A minibinder against a Streptomyces SUKH-4 family immunity protein

The surface that the binder covered on this Streptomyces SUKH-4 family immunity protein consisted of short helical stretches and their neighbouring loops. It was rich in acidic side chains, interspersed with nonpolar ones, and included an exposed tryptophan. All structures and binding effects described here were computational predictions rather than measurements.

Target sequence: MFMAPHLKFSKYPDGVPSAVTPEVRRFLEDHGVPQAVLTIFRAVDGPFVPSCAGLGYSVNGVTIGYSREDDEICISSDTGQVLLLASWSPAAPLVVNRDIAAFVDSLAMLNGMLPLYGIDRDLDVSEAAADRLRFELRRLDATSTEDPNGFWSAFLDDVAVGDYPGK

Starting binder, 75 residues: MKRFSPYELERAIEDLKKLKEEYKDEGTQKFIDLIIRLVEKLKEAYKGYPGNPYFESHIRRRFEKFMEKLKEFLQ

This is the structural model for those sequences.
């Protein structure tokens, strides 16, 4: 479900490396990924690179962007999942979404709901925004909030405390 | 401060419960309750990765953010 045609997307005219499945390659070539949404996702500027995770594991796939400072967002060629690779997650990558379409739909949904709230620090408003986002994230992809410490769950916690004021 | 430990998170939760008793208004109590729930989540997450300095730094950074948001709310 592609909800935000006005969201600016990064395009990849030189194609996508062979490390992904043909279905994922077609998605990235045809649609791309959003250039940026808040501080939680920023697409790569150049050609995709193979994903490498430290701390005793590796991922066969491609990095499509970054979250916050240096956390990597990648697509696994083995499972099709969108994963968060962070130096602070030493045991395994964290699942973000079941596939790239769900991830892009989730980012588009989030972008369409901005601004989430004003700067007046009304907890009832910020918690309500987090609840609305949680409902939509689960509707788009039930796996997105299964891990209470996962990518989307941590973002929702930040929304609840008012960390993303409007404008 | 110094390095973070699970005991520090437990102590913070108890201090937050005491702080909540100092306020009568429902809005402030609800915000303190939210912070308590978030710090409890951090305590549970910490149990999964003992001794990893990167994970400890991550937990510390998130705890400090929540405490700063509380400080801002109470101002």
């Amino acid at each position: 479900m592609f909800m935000a045609p006005h969201l600016k997307f990064s395009k990849y005219p030189d194609g996508v490396p062979s490390a992904v499945t043909p279905e994922v390659r077609r998605f990235l070539e045809d649609h791309g990924v959003p250039q940026a949404v808040l501080t939680i996702f920023r697409a790569v500027d150049g050609p995709f690179v193979p994903s490498c995770a430290g701390l005793g594991y590796s991922v066969n796939g491609v990095t499509i962007g970054y979250s916050r400072e240096d956390d990597e967002i990648c697509i696994s060629s083995d499972t099709g999942q969108v994963l968060l690779l962070a130096s602070w997650s030493p045991a395994a990558p964290l699942v973000v979404n079941r596939d790239i379409a769900a991830f892009v739909d989730s980012l588009a949904m989030l972008n369409g709901m901005l601004p989430l709230y004003g700067i007046d620090r009304d907890l009832d408003v910020s918690e309500a925004a987090a609840d609305r986002l949680r409902f939509e994230l689960r509707r788009l992809d039930a796996t997105s909030t299964e891990d209470p410490n996962g990518f989307w769950s941590a973002f929702l916690d930040d929304v609840a405390v008012g960390d993303y004021p409007g404008k | 401060m110094k390095r973070f430990s699970p005991y520090e998170l437990e102590r913070a939760i108890e201090d937050l419960k005491k702080l909540k008793e100092e306020y009568k208004d429902e809005g402030t109590q609800k915000f303190i309750d939210l912070i308590i729930r978030l710090v409890e989540k951090l305590k549970e997450a910490y149990k999964g990765y003992p001794g990893n300095p990167y994970f400890e730094s991550h937990i510390r950074r998130r705890f400090e953010k929540f405490m700063e948001k509380l400080k801002e709310f109470l101002q």

The binder met the target mainly through its second and third helices. Each candidate carried mutations in the binder and was compared with the reference, the best design up to that point.

The first candidate was F4I+H58Y. Binder F4, in a loop, had made no steady contact, while H58 in the third helix had rested on target W88. Taken as a whole, the variant was predicted to bind more tightly than the starting design. I4 remained out of contact and Y58 stayed on W88, now joined there by binder Y49, while binder R61 gained a salt bridge to target E69. The larger aromatic ring may have suited the tryptophan, although neither mutation was tested separately. Both were carried forward in the new reference.

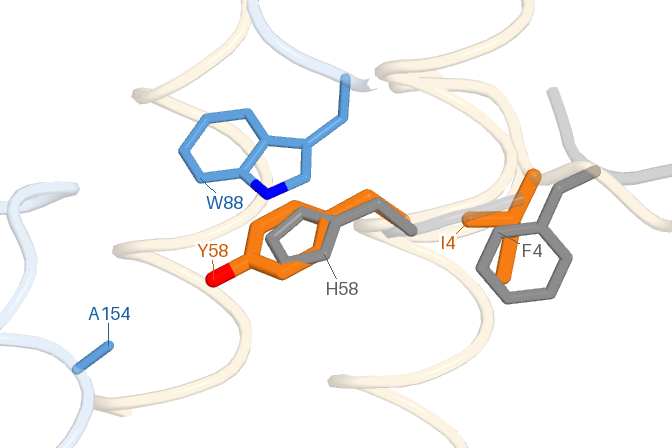
The H58Y and F4I mutations are shown with target W88 and A154, with old side chains gray, new ones orange and target residues blue. Dashes in these pictures mark polar contacts in a single prediction; a bond that most other predictions lack is treated as absent in the text.

In I35S+Y58M, the second-helix residue I35 had only grazed target V161, and Y58 had lain against target W88. When introduced into the reference, the pair greatly impaired predicted binding. S35 made no steady contact, M58 still touched W88, and binder F66 gained a contact with target D157. A flexible methionine may have been a poor substitute for a flat ring, or serine may have weakened the binder's own helical packing. Neither mutation was kept.

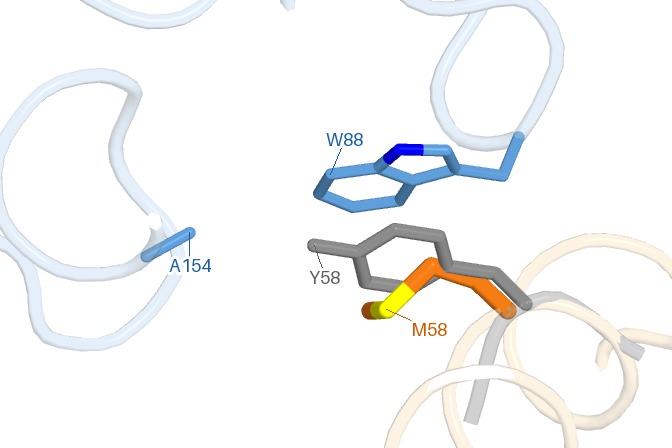
Y58M is shown with target W88 and A154.

F66M+K69D altered two third-helix residues that had both touched target V161. K69 had also formed a salt bridge with target D163, while lying near the like charge of target R121. In simulations of the complex, the variant was predicted to bind far less favorably than the reference. M66 lost steady contact, and D69 faced D163 with the same charge. Binder R62 gained a salt bridge to target D157 but lost its hydrogen bond to target A154, and binder K65 no longer packed against target D158 and D163. Charge repulsion and lost nonpolar contact probably both contributed, and the reference stood.

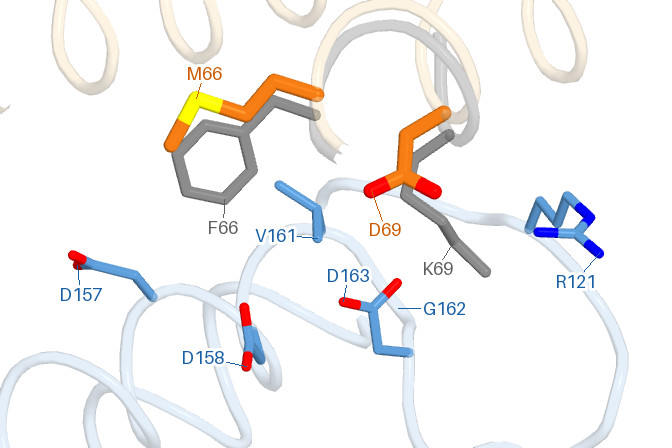
K69D and F66M are shown with target R121, D157, D158, V161, G162 and D163.

A45L+R62E changed a second-helix alanine that had brushed target N149 and a third-helix arginine that had bonded to both the backbone of target A154 and the carboxylate of target D158. In essence, the pair pushed predicted binding sharply downward. The binder could not be placed with confidence, so no new contacts could be read. Glutamate may have been repelled by D158, and leucine may have been too bulky at 45. The candidate was set aside.

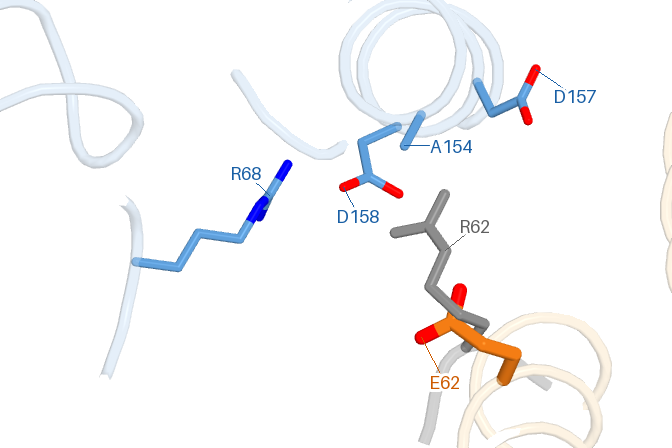
R62E is shown with target R68, A154, D157 and D158.

In F31L+K65E, binder F31 in the second helix had packed against target L123, and K65 in the third had lain along target D158 and D163, forming salt bridges with both. The prediction flagged this candidate as probably much looser than the reference. L31 still reached L123, but E65 brought a negative charge close to D158, and binder F66 lost target V161. The charge reversal was the likelier cause, though the smaller side chain at 31 may have added to it. Both mutations were dropped.

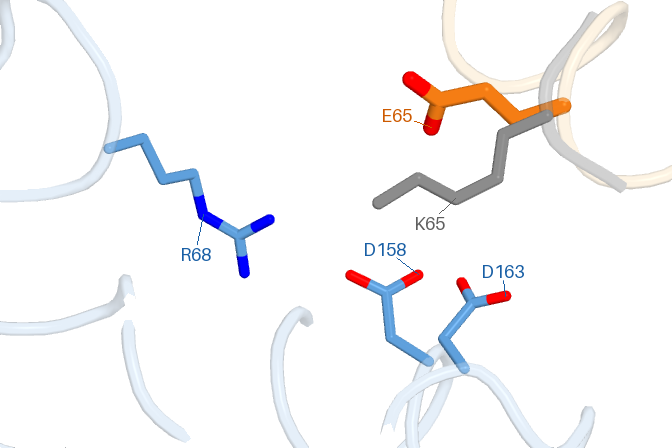
K65E is shown with target R68, D158 and D163.

Y54F+Y58S replaced two third-helix tyrosines that had both packed on target W88. Predicted affinity after these mutations was greatly reduced. F54 shifted to target L55, and only the small S58 of the two remained on W88. Much of the aromatic cover over the tryptophan had thus gone, which plausibly accounted for the loss. The reference was unchanged.

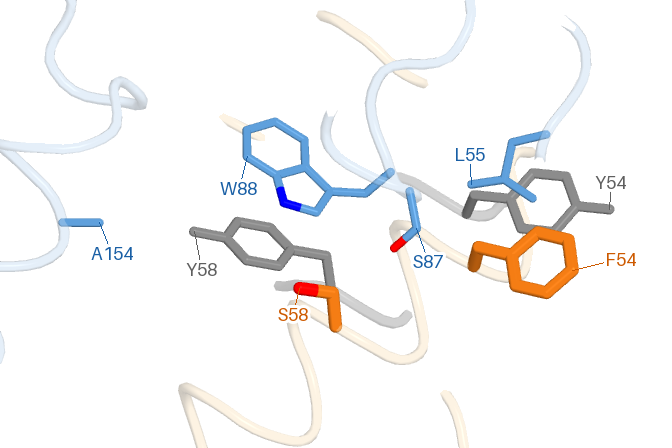
Y54F and Y58S are shown with target L55, S87, W88 and A154.

Y49L+N52F lay in the loop between the binder's second and third helices. Y49 had rested on target W88 and S89, while N52 had made only glancing contact with target W88 and P90. Taken together, the mutations were expected to give looser binding than the reference. L49 moved to P90, and F52 packed against both W88 and P90. Since one ring had replaced another at the tryptophan, the contacts did not readily explain the decline. Neither mutation was retained.

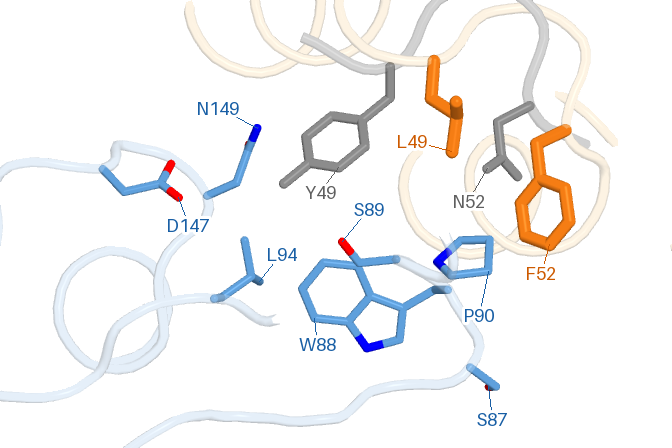
Y49L and N52F are shown with target S87, W88, S89, P90, L94, D147 and N149.

L34W+L38H concerned two leucines a turn apart in the second helix. L34 had packed against target A160 and V161, and L38 against target D157. Introduced into the binder, the pair severely impaired modelled binding, and no reliable arrangement of the complex emerged. Two rigid rings may not have fitted where the leucines had lain close against the target. The leucines stayed.

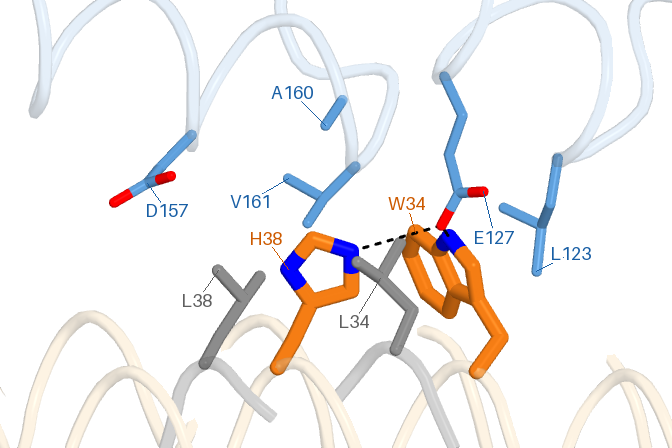
L34W and L38H are shown with target L123, E127, D157, A160 and V161.

L34R+E72Y again replaced the leucine on target A160 and V161, along with a third-helix glutamate that had formed a salt bridge with target R121. In simulations, the variant's computed binding was far less favorable than that of the reference. Yet R34 made many contacts with the target: hydrogen bonds to S126 and the backbones of L123 and A160, packing on L123, E127 and A160, and a salt bridge to E127. Binder K69 and F73 also gained packing on target D163 and L123, respectively. However, R34 no longer covered V161, and Y72 only skimmed R121. The new bonds may not have repaid the cost of stripping water from a charged group and losing a salt bridge. The candidate was discarded.

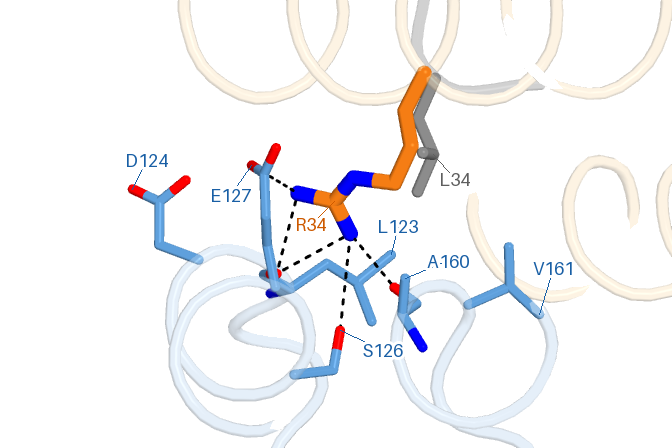
L34R is shown with target L123, D124, S126, E127, A160 and V161.

In K30L+L34E, the second-helix lysine had paired with target D124, and L34 had covered target A160 and V161. The net effect was to drive computed binding steeply down. L30 scarcely reached target L123, and E34 sat near the like charge of target E127. Binder R37 lost its salt bridge to E127 and binder K41 its packing on target P148, although binder N52 gained a hydrogen bond to the backbone of target W88. Removing a positive charge and adding a negative one probably suited this acidic patch poorly. The reference stood.

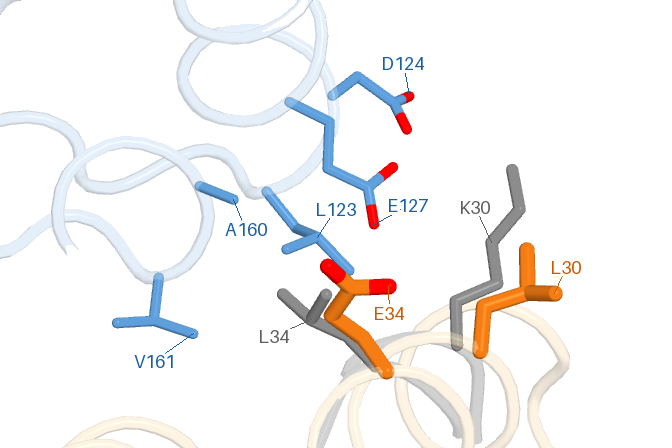
L34E and K30L are shown with target L123, D124, E127, A160 and V161.

F66I+E72L replaced the binder's ring on target V161 and its partner for target R121. The calculation marked it as probably much looser than the reference, without settling on a trustworthy complex. Isoleucine, like methionine before it, may have lacked the reach and shape of phenylalanine, and leucine could not pair with an arginine's charge. Neither was adopted.

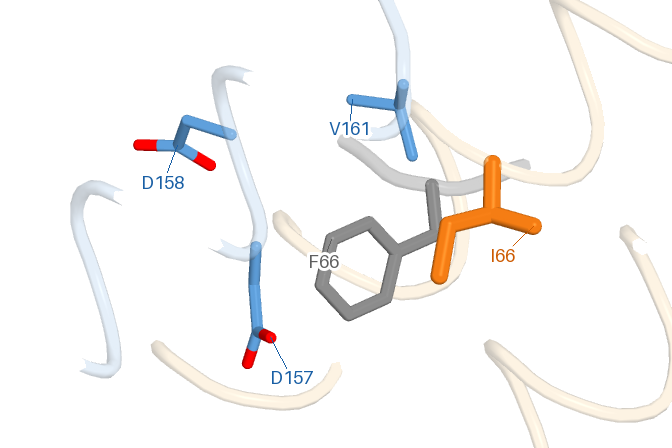
F66I is shown with target D157, D158 and V161.

In K41M+Y58S, the second-helix K41 had packed on target P148 and D157 and formed a salt bridge with the latter, despite the nearby positive charge of target R134. Y58 had lain on target W88. Computed affinity fell greatly, and the binder's position was left uncertain. Methionine offered a similar length but no charge for D157, while serine again removed a ring from W88, so either could have been responsible. The reference was retained.

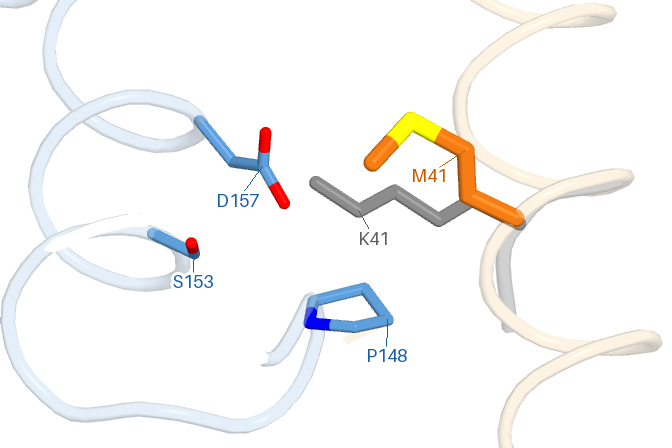
K41M is shown with target P148, S153 and D157.

K65S+F73L removed the lysine that had bridged target D158 and D163 and a third-helix ring that had lightly touched target R121. Taken as a whole, the variant was predicted to bind less tightly than the reference. S65 made only marginal contact with D163, and L73 brushed target R121 and L123. Binder R62 gained a salt bridge to target D157, and binder K69 packed on D163. The decline was milder than with the K65E candidate, consistent with lost attraction costing less than added repulsion, although the accompanying mutations differed. The pair was not kept.

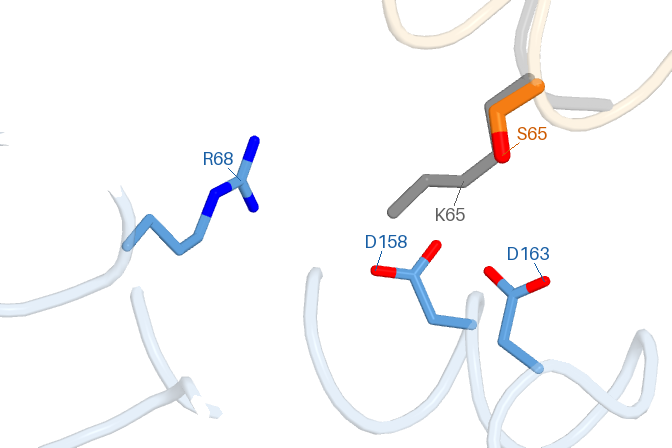
K65S is shown with target R68, D158 and D163.

Y54F+R62E combined changes to a tyrosine that had lain on target W88 and the arginine that had held target A154 and D158. Placed in the reference, the pair strongly impaired predicted binding. F54 stayed on W88 this time, but E62 confronted D158 with a like charge. Binder L34 lost its packing on target A160, and binder K65 its packing on target D158 and D163. Both R62E candidates had fared badly, which pointed to the charge reversal without isolating it. The reference stood.

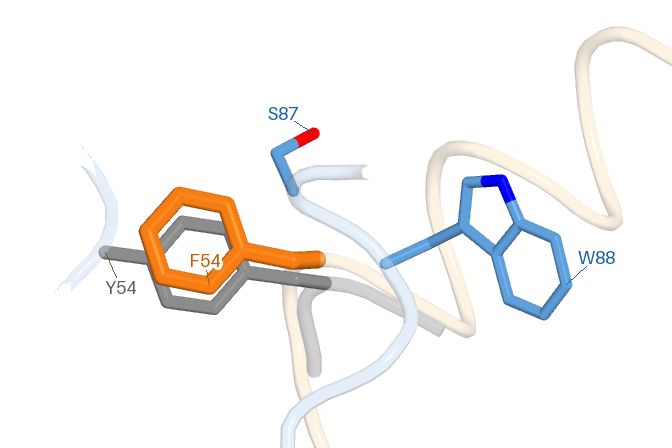
Y54F is shown with target S87 and W88.

K30R+G48Q altered two second-helix positions. K30 had formed a salt bridge with target D124, and G48 had made no steady contact. In simulations of the complex, the variant was predicted to bind more favorably than the reference. R30 paired with both D124 and E127 of the target, and Q48 formed a hydrogen bond to target N149. Binder K69 gained packing on target D163, while binder R61 lost its salt bridge to target E69. Arginine's broad charged group probably helped it span two acids, and glutamine supplied a polar side chain where there had been none, but their shares could not be separated. Both entered the new reference.

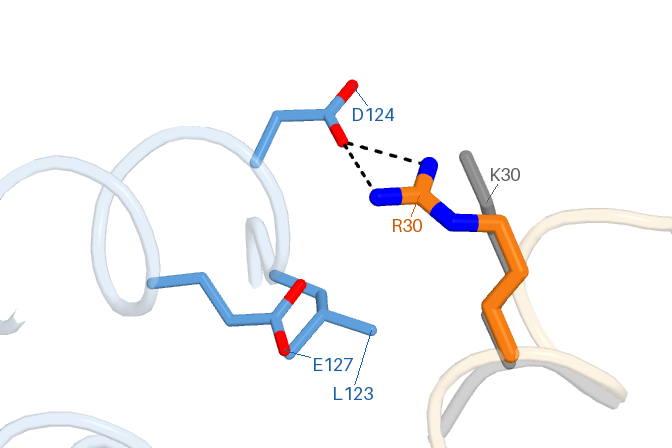
K30R is shown with target L123, D124 and E127.

In F31V+L34I, binder F31 had packed on target L123, and L34 on target A160 and V161. Overall, the pair pushed expected binding far downward. V31 still touched L123, but I34 moved to target L123 and E127. Binder R30 lost its salt bridge to E127, and binder K41 lost both its packing and its backbone hydrogen bond at target P148. Side chains that branch close to the backbone are less favorable in helices and may have shifted how this one was seated. Neither mutation was carried forward.

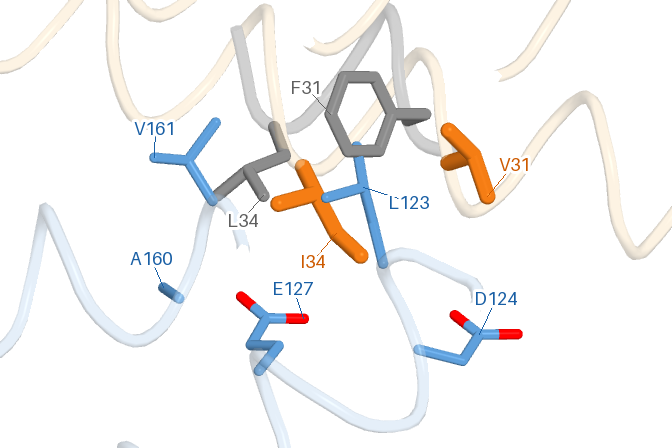
L34I and F31V are shown with target L123, D124, E127, A160 and V161.

The best design was therefore F4I+K30R+G48Q+H58Y, which had a confidently modelled interface and was predicted to bind better than the starting binder.

Final binder: MKRISPYELERAIEDLKKLKEEYKDEGTQRFIDLIIRLVEKLKEAYKQYPGNPYFESYIRRRFEKFMEKLKEFLQ

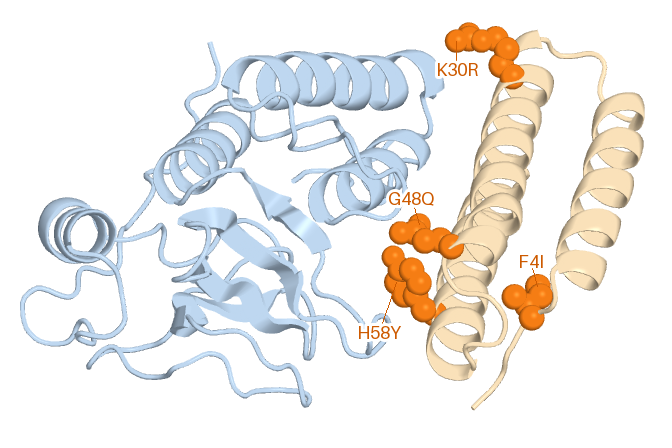
The whole final complex is shown with the target pale blue, the binder pale orange and the side chains that differ from the start as orange spheres.

Because mutations came in pairs, preferences at single positions remained inferences. The predictions favored positive binder side chains opposite the target's acids: R30 and R37 at D124 and E127, K41 at D157, R62 at D158, and K65 and K69 around D163. Binder E72 supplied the opposite charge for target R121, and binder Q48 a hydrogen bond to target N149. Between these, the predictions favored closely fitting nonpolar residues, with binder F31 on target L123, binder L34 and F66 on the target's A160 and V161 patch, and binder L38 against target D157. Target W88 was best covered by aromatic rings, those of binder Y49, F55 and Y58. The predictions disfavored acids at binder positions 34, 62, 65 and 69, loss of charge at 30, 41, 65 or 72, and smaller or nonaromatic residues at 31, 58 and 66. Every replacement tried for L34, whether bulky, charged or merely differently branched, belonged to a candidate with much weaker predicted binding.